# Notebook: a nanobody against DNA polymerase III subunit alpha

The target is bacterial DNA polymerase III subunit alpha, possibly one domain of it. Both chains are numbered sequentially.

Target sequence: MAGRLVTIKYVRTIKNEIMHFGTFFDSTGEFFDTVHFPQSLKNYPFRGDGVYLILGKVVEEFGFPSLEVKKMAKLPYKPSPKA

Starting nanobody: QVQLVESGGGPVEAGGSLRLSCAASGRTFELLYEAWFRQAPGKEREFLSVLMIAYGRTSIADSVKGRFTMSRDPAKITVYLQMNGLKPEDTAVYYCAARLPYSGGPRATDLNGLDWGQGTQVTVSS

Structure prediction before any mutation:
Amino acid sequence: MAGRLVTIKYVRTIKNEIMHFGTFFDSTGEFFDTVHFPQSLKNYPFRGDGVYLILGKVVEEFGFPSLEVKKMAKLPYKPSPKA
Amino acid sequence: QVQLVESGGGPVEAGGSLRLSCAASGRTFELLYEAWFRQAPGKEREFLSVLMIAYGRTSIADSVKGRFTMSRDPAKITVYLQMNGLKPEDTAVYYCAARLPYSGGPRATDLNGLDWGQGTQVTVSS
């Protein structure tokens, strides 16, 4: 799944590790949410603003789908052609 | 460790309103979300609403949409369930639940990993 990073919110886990909640904007104009557990963040950290390619498992709680991130990479930035 | 206490239940006439409160105490970390459920006699526990604190999102079950709303007092760590237009079929024990920030695994997303309050009785007379 690919999307532009919109927001990051971090939380400390009960084991005092860092986890993140991300929100991304995909090419169809829809937002999607991600959850990044500490294990995932160690291997696939955020690299600032930009477009990311994200592999993960869709999880749903109370009708809210989110992506439990397995792998993530920031894609090279390419400016849009002028219209 | 978190302790959840529901309050605000009790008897109410049909068409009436109640506001339930869920107070969280004893925590040393931010909760991910707080949710309301209810269980009527002889029925399975039913999801009503959730406030996704970490995401800033809210969801209400279709069965109570338009009648029930959630809110949070930012000056207090209390979540409310406002119930309007109450009907006898709303009679149930109402439970508050919360998700702790586990580092992963089934408890991070499984209903069995929620922390539950003891419940407050709501009884709607006809």

Structures and outcomes alike are computed, not measured: each verdict on binding rests on how well a predicted interface scores.

## 1. L32R and P101K

The L32R and P101K mutant should bind the target less tightly than the best design so far, here the starting nanobody, which stays in place. Binder Leu32, in CDR1, packs against target Val11 and Phe21. Binder Pro101, in CDR3, touches the Val11 to Ile14 stretch and shares a backbone-to-backbone hydrogen bond with Ile14. The model finds no reliable placement for either new side chain. A likely reason is that charged arginine is a poor match for nonpolar Val11 and Phe21, though the pair cannot be separated.

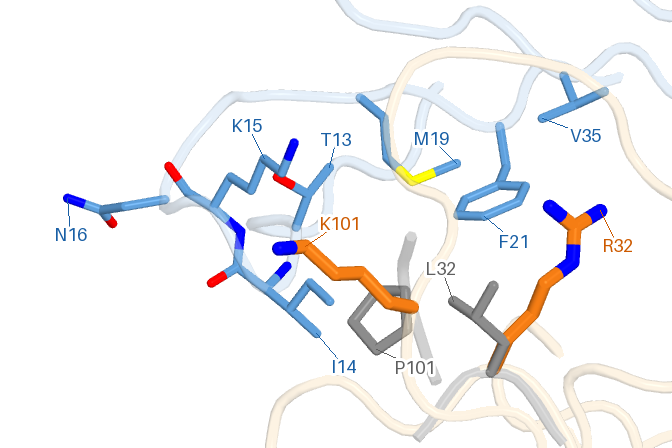
Close-up of L32R and P101K laid onto the earlier design's pose, with the old side chains gray, the new ones orange and target residues including Thr13, Ile14 and Phe21 blue. Each close-up shows one of several predicted models, with close polar atoms joined by dashes; only those that persist from model to model count as bonds in the text.

## 2. G104M and L111H

The G104M and L111H mutant shows poorer predicted binding, so the starting nanobody remains the best design so far. Both positions are in CDR3. Gly104 makes only marginal contact with target Phe37, while Leu111 packs against target Phe62. Neither replacement settles into a trustworthy pose. Histidine is more polar than leucine and may suit the Phe62 ring less well, but methionine's added bulk at 104 could matter just as much.

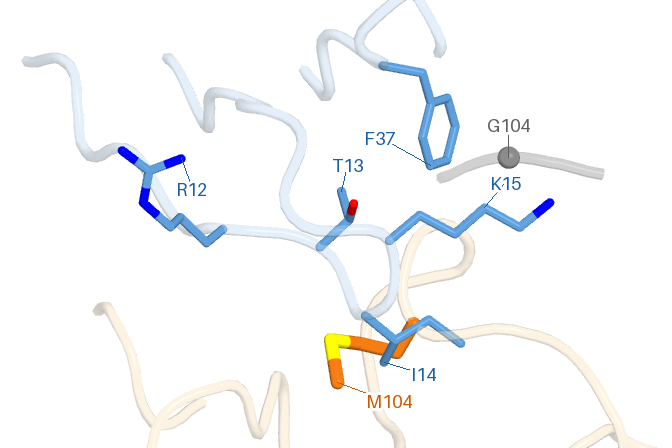
Close-up of G104M laid onto the earlier design's pose, near target Thr13, Ile14 and Phe37.

## 3. A54Y and Y102Q

The A54Y and Y102Q pair is likely a wash, and the best design so far is unchanged. In CDR2, Ala54 touches target Phe21; Tyr54 keeps that contact and adds Val11. In CDR3, Gln102 still packs against target Ile14, as Tyr102 does. Elsewhere, binder Tyr33 loses its hydrogen bond to target Glu61, and binder Arg99 loses its salt bridge with the same residue. The extra packing at 54 may be offset by these lost polar contacts.

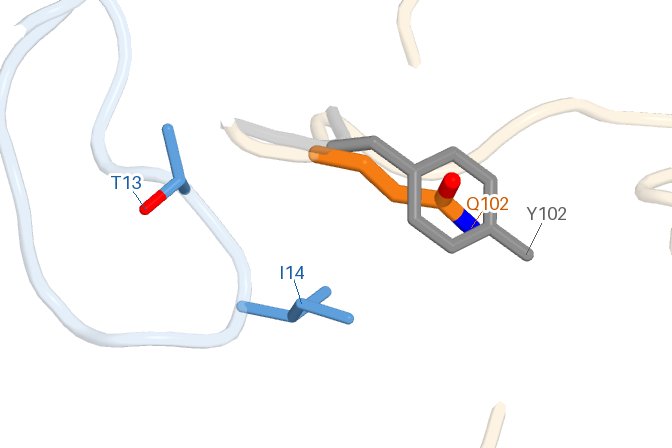
Close-up of Y102Q with target Thr13 and Ile14.

## 4. A54I and S59R

Together, A54I and S59R render the binder more potent at binding the target, by prediction, and this mutant becomes the best design so far. Both substitutions are in CDR2. Ile54 keeps Ala54's contact with target Phe21 and adds Lys9. Ser59 packs only against target Phe64, whereas the Arg59 side chain also reaches Phe62 and Gly63 and hydrogen-bonds to their backbone. Pro101 gives up its contact with Val11. The longer side chains probably help by covering more of the target, but the gain belongs to the pair.

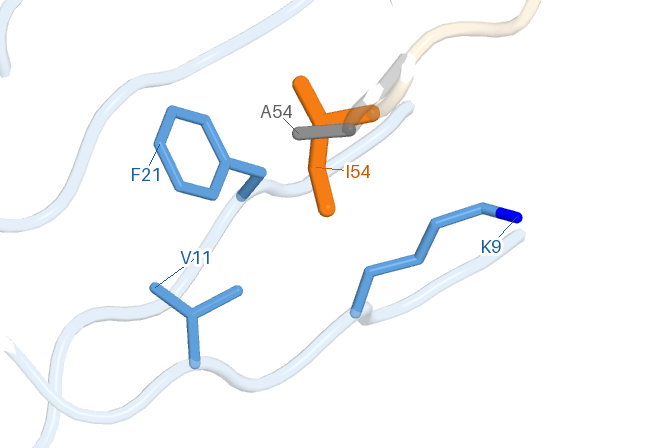
Close-up of A54I with target Lys9, Val11 and Phe21.

## 5. S103F and A108L

The S103F and A108L mutant should bind the target less tightly than the best design so far, which is kept. In CDR3, Ser103 hydrogen-bonds to target Thr13 and Glu17 and packs against Thr13 and Pro38. Ala108, in the same loop, rests on target Phe62. Neither new side chain has a dependable modelled position. Phenylalanine has no polar side-chain group to replace serine's hydrogen bonds, a plausible cause, although A108L may contribute.

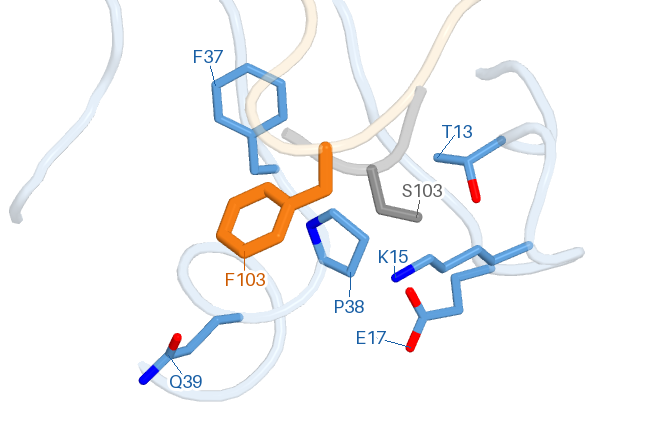
Close-up of S103F with target Thr13, Glu17, Phe37 and Pro38 among the residues drawn.

## 6. R27G and R59F

The R27G and R59F mutant shows poorer predicted binding, and the best design so far stays. Arg27, in CDR1, has no steady contact with the target. Arg59, in CDR2, hydrogen-bonds through its side chain to the backbone of target Phe62 and Gly63, and packs along Phe62 to Phe64. The model cannot place Gly27 or Phe59 with confidence. A rigid aromatic ring may simply fit this spot badly, but the contacts do not show which substitution does the harm.

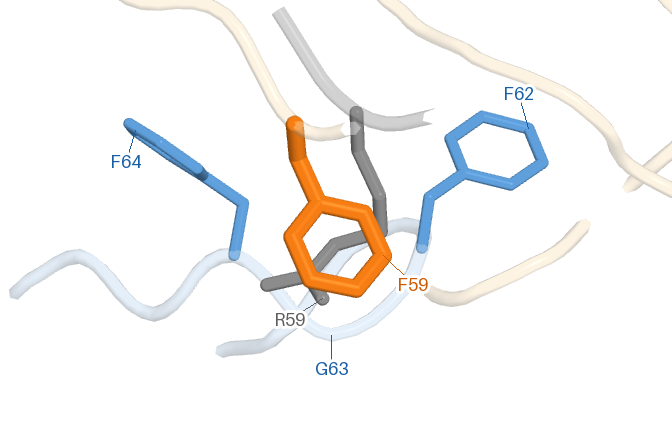
Close-up of R59F with target Phe62, Gly63 and Phe64.

## 7. L32F and S103T

The L32F and S103T pair is likely a setback, so it is not carried forward. Leu32 packs against target Val11 and Phe21; Ser103 hydrogen-bonds to target Thr13 and Glu17 and also touches Pro38. The substitutions are chemically mild, since phenylalanine remains nonpolar and threonine keeps a hydroxyl. Even so, neither has a firm pose. Both side chains are larger than the ones they replace, which suggests little spare room at one position or both.

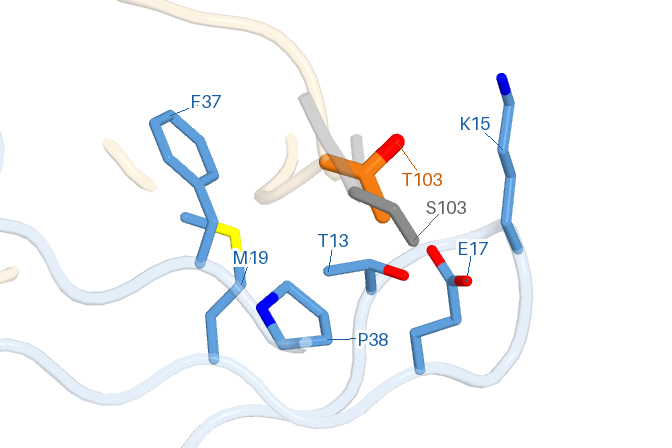
Close-up of S103T with target Thr13, Glu17 and Pro38 among the residues drawn.

## 8. G104S and R107F

The G104S and R107F mutant renders the binder neither more nor less potent at binding the target, by prediction, and the best design so far stands. Ser104 only grazes target Phe37, just as Gly104 does. Arg107, in CDR3, packs against target Val59 but sits near the like charge of target Lys57. Phe107 removes that repulsion and spreads over Val35, Phe37, Val59, Glu61 and Glu68. Why so much added contact brings no gain is not clear from the model; burying acidic side chains against a nonpolar ring may cancel part of it.

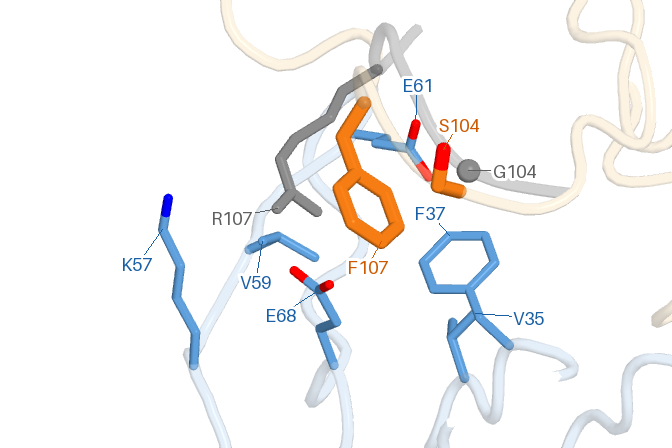
Close-up of G104S and R107F with target Phe37, Lys57, Val59 and Glu61 among the residues drawn.

## 9. P101Q and S103L

The P101Q and S103L mutant should bind the target less tightly than the best design so far, which is retained. Pro101 packs against target Thr13 and Ile14 and keeps its backbone pairing with Ile14. Ser103 holds its hydrogen bonds to Thr13 and Glu17. No convincing pose emerges for Gln101 or Leu103. Leucine cannot replace serine's side-chain hydrogen bonds, which probably counts against it, but the share due to P101Q is unknown.

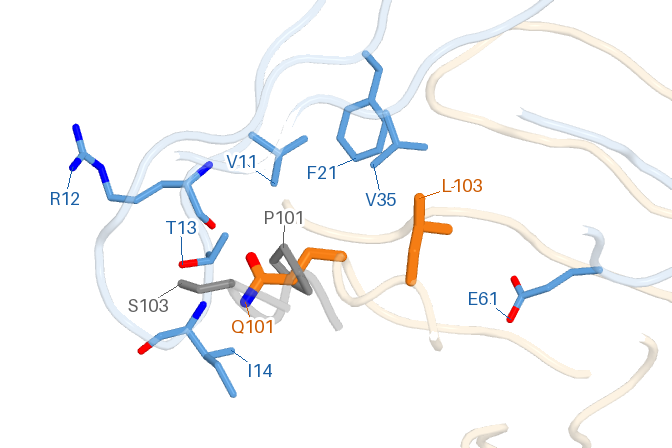
Close-up of P101Q and S103L with target Val11, Thr13 and Ile14 among the residues drawn.

## 10. L32W and Y33I

The L32W and Y33I mutant shows poorer predicted binding, leaving the best design so far in place. These are neighbors in CDR1. Leu32 fills a nonpolar contact with target Val11 and Phe21, while Tyr33 hydrogen-bonds to target Glu61 and packs against Glu61 and Phe62. Both replacements are left without a confident position. Isoleucine has no polar group to hydrogen-bond with Glu61, a probable cost, though bulky tryptophan next door may add to it.

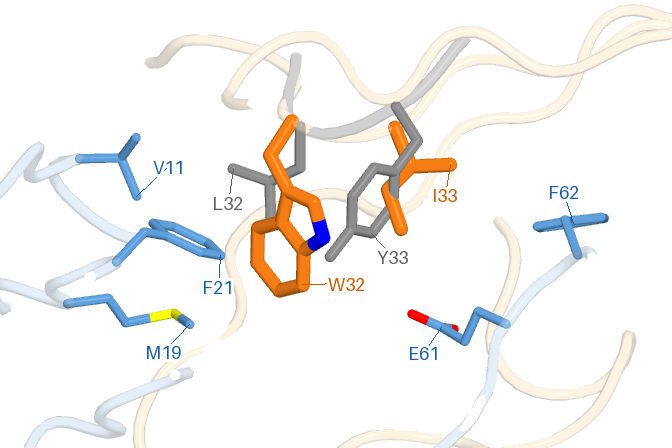
Close-up of L32W and Y33I with target Val11, Phe21, Glu61 and Phe62 among the residues drawn.

## 11. P101G and S103N

The P101G and S103N pair is likely a setback, and the best design so far does not change. Pro101 supplies packing on target Thr13 and Ile14 plus the backbone hydrogen bond with Ile14; Ser103 supplies hydrogen bonds to Thr13 and Glu17. The new residues have no reliable modelled contacts. Glycine makes a chain more flexible than proline does, so CDR3 may hold its shape less well, but asparagine's larger side chain could also be at fault.

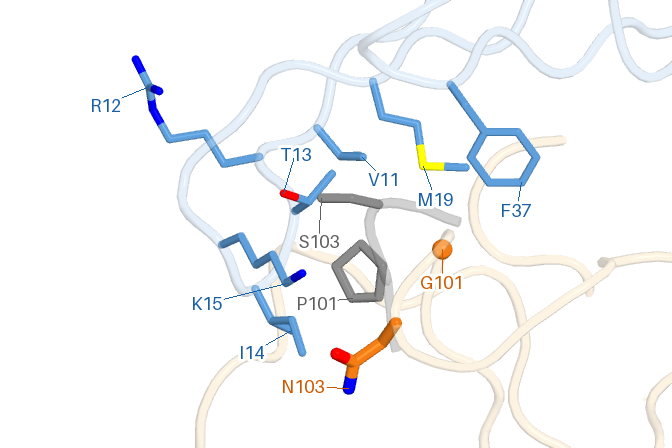
Close-up of P101G and S103N laid onto the earlier design's pose, with target Arg12, Thr13 and Ile14 among the residues drawn.

## 12. R27K and L32P

Together, R27K and L32P render the binder less potent at binding the target, by prediction, and the best design so far is kept. Arg27 has no steady target contact, and lysine preserves its positive charge. Leu32 packs against target Val11 and Phe21. The model is unsure where either new residue goes. Proline restricts the backbone, so it may distort CDR1 as well as remove leucine's packing; that is the likelier problem, though not an isolated one.

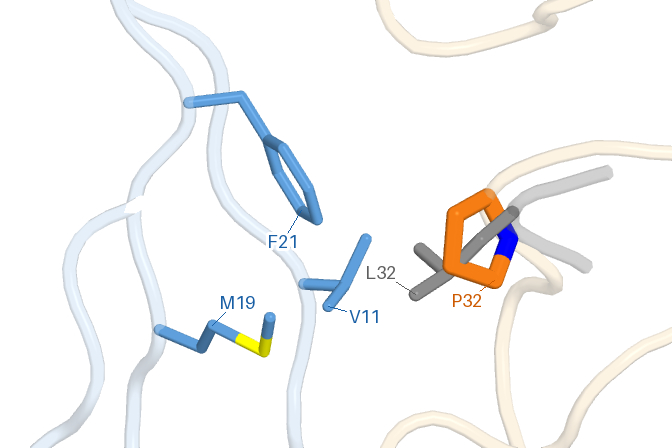
Close-up of L32P with target Val11, Met19 and Phe21.

## 13. R59A and R107K

The R59A and R107K mutant should bind the target about as well as the best design so far, so nothing is carried forward. Ala59 loses Arg59's hydrogen bonds to the backbone of target Phe62 and Gly63, keeping only contact with Phe64. Lys107 loses Arg107's packing on target Val59. Despite these losses, the prediction hardly moves. Arg59's polar contacts may therefore be useful without being essential.

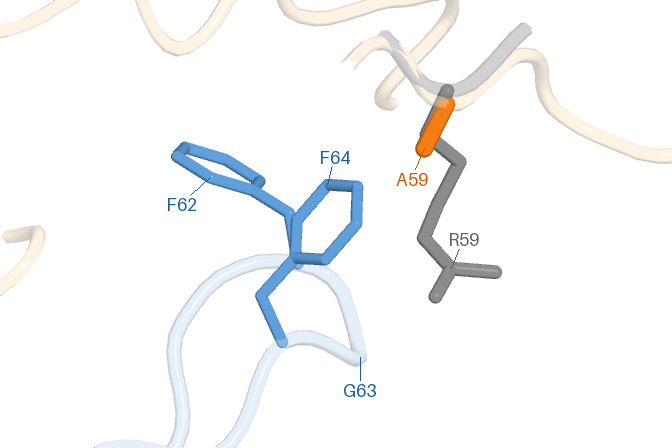
Close-up of R59A with target Phe62, Gly63 and Phe64.

## 14. I54V and Y55A

The I54V and Y55A mutant shows essentially unchanged predicted binding, and the best design so far remains. In CDR2, Val54 still packs against target Lys9 and Phe21, and its backbone gains a hydrogen bond to Lys9. Tyr55 packs against target Phe21 and Asp33, whereas Ala55 only brushes Lys9. Alanine's small size explains the lost packing, and the new hydrogen bond at 54 may make up for it.

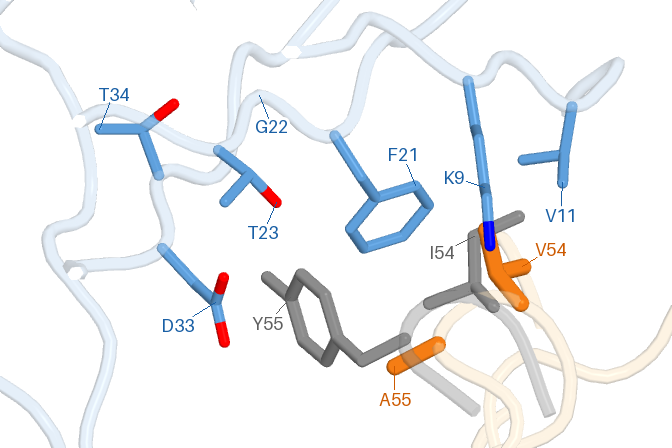
Close-up of I54V and Y55A with target Lys9, Val11, Phe21 and Asp33 among the residues drawn.

## 15. Y55L and P101A

The Y55L and P101A pair is likely an improvement and becomes the best design so far. Leu55 retains Tyr55's contacts with target Phe21 and Asp33 and adds Lys9. Ala101 packs against Val11 instead of Thr13 and Ile14, yet keeps the backbone hydrogen bond with Ile14. Around them, binder Arg27 now reaches Ile14, and binder Glu30 touches Arg12 and Thr13, while framework Phe47 lets go of Phe62. Leucine's flexible nonpolar side chain may fit the Phe21 surface well, though the credit is shared.

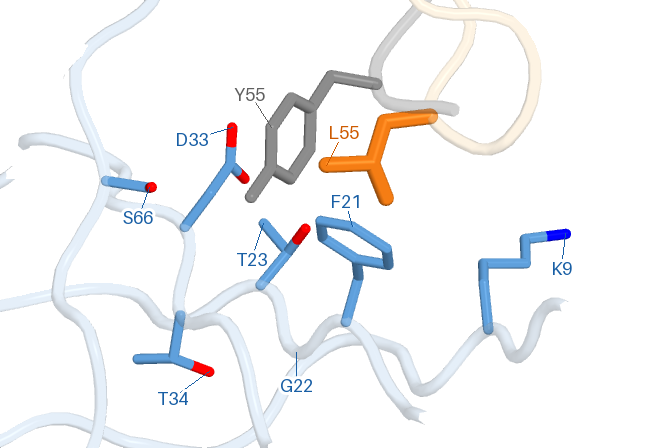
Close-up of Y55L with target Lys9, Phe21 and Asp33 among the residues drawn.

## 16. L31E and L55H

Together, L31E and L55H render the binder far less potent at binding the target, by prediction, so the best design so far is kept. Leu31, in CDR1, only skims target Val11. Leu55 packs against target Lys9, Phe21 and Asp33. Neither new side chain has a position worth trusting. Both substitutions replace a nonpolar group with a more polar one, which probably weakens the fit, but how the large loss divides between them is unknown.

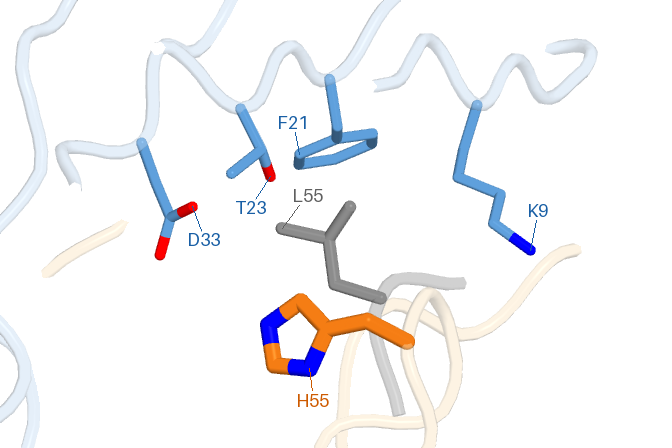
Close-up of L55H with target Lys9, Phe21, Thr23 and Asp33.

## 17. I54V and G104Q

The I54V and G104Q mutant should bind the target more tightly than the best design so far, and it takes over that place. Val54 keeps Ile54's contacts with target Lys9 and Phe21 but exchanges Tyr10 for Val11. Gln104, like Gly104, barely meets target Phe37. Such small shifts do not really explain the gain. Valine's compact nonpolar side chain may sit better beside Val11, but Gln104's part is unresolved.

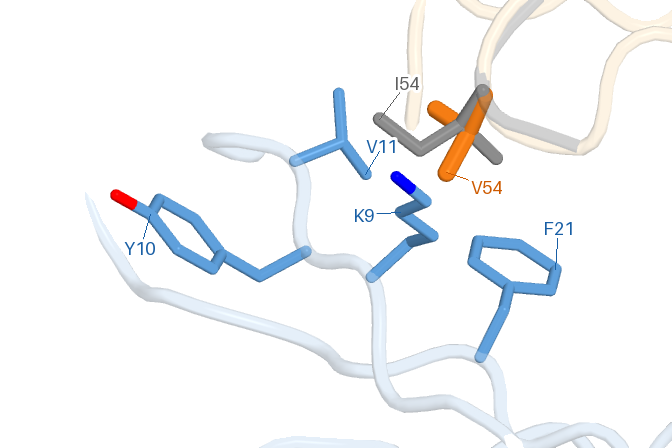
Close-up of I54V with target Lys9, Tyr10, Val11 and Phe21.

## 18. Y33M and L111E

The Y33M and L111E mutant shows poorer predicted binding, and the best design so far holds. Tyr33 hydrogen-bonds to target Glu61 and packs against Glu61, Phe62 and Phe64; Met33 keeps only Phe62. Position 111 has no steady target contact before or after. Framework Phe37 and Phe47 gain contact with Phe62, but Met52 loses Phe21. Methionine cannot replace tyrosine's hydroxyl in the bond to Glu61, the most likely cost, although L111E is not excluded.

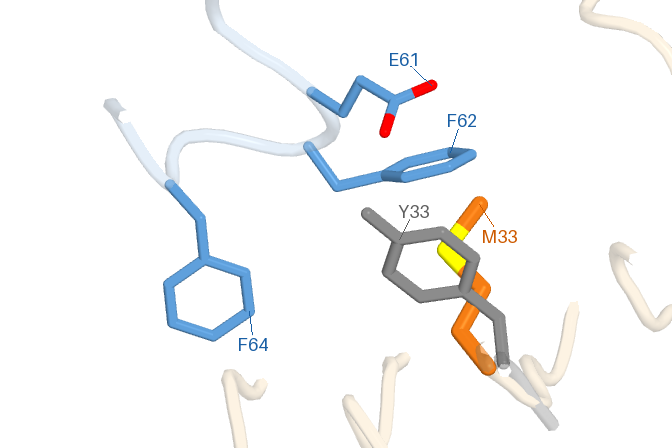
Close-up of Y33M with target Glu61, Phe62 and Phe64.

## The final design

The overall best is the mutant from trial 17, which carries A54V, Y55L, S59R, P101A and G104Q relative to the start. Its predicted gain over the starting nanobody is large, though confidence in the modelled interface is only moderate.

Final nanobody: QVQLVESGGGPVEAGGSLRLSCAASGRTFELLYEAWFRQAPGKEREFLSVLMIVLGRTRIADSVKGRFTMSRDPAKITVYLQMNGLKPEDTAVYYCAARLAYSQGPRATDLNGLDWGQGTQVTVSS

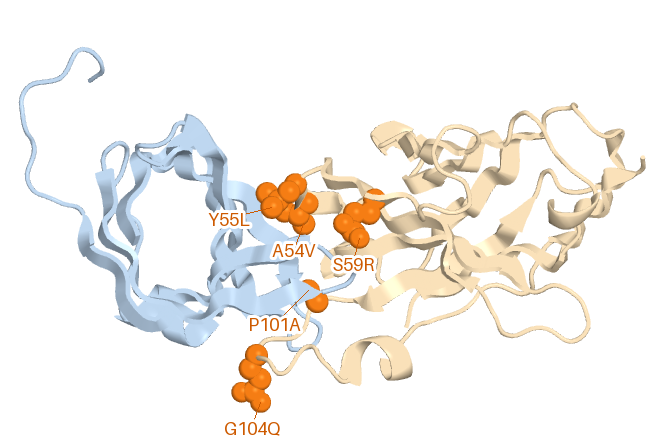
The whole final complex, with the target pale blue, the binder pale orange and the side chains that differ from the start shown as orange spheres.

## What this target wants from a binder

The predictions favor a nonpolar CDR2 patch over target Lys9, Val11 and Phe21. Position 54 does well with valine or isoleucine, and position 55 with leucine. Alanine at 55 is tolerated in one pairing, while histidine appears in the worst. Arginine at 59 adds hydrogen bonds to the target's backbone, but alanine there scores about the same, so it looks helpful rather than required.

In CDR1, the safest choices are to keep Leu32 against Val11 and Phe21, and Tyr33 for its hydrogen bond to Glu61. Every replacement tried at either position accompanies a loss, always alongside a second substitution.

In CDR3, Ser103 is best left alone: larger side chains fail there, whether polar or nonpolar, again only in pairs. Position 101 accepts alanine, which keeps the backbone bond with Ile14, while lysine, glutamine and glycine all coincide with weaker predictions. Positions 104 and 107 look more permissive, although methionine at 104 falls in a losing pair.

Overall, the predictions favor compact nonpolar side chains on the Val11 and Phe21 surface, with polar groups kept where they meet Thr13, Glu17 and Glu61. They warn against putting charge or excess bulk at position 32, and against trading away the hydrogen-bonding side chains at 33 and 103.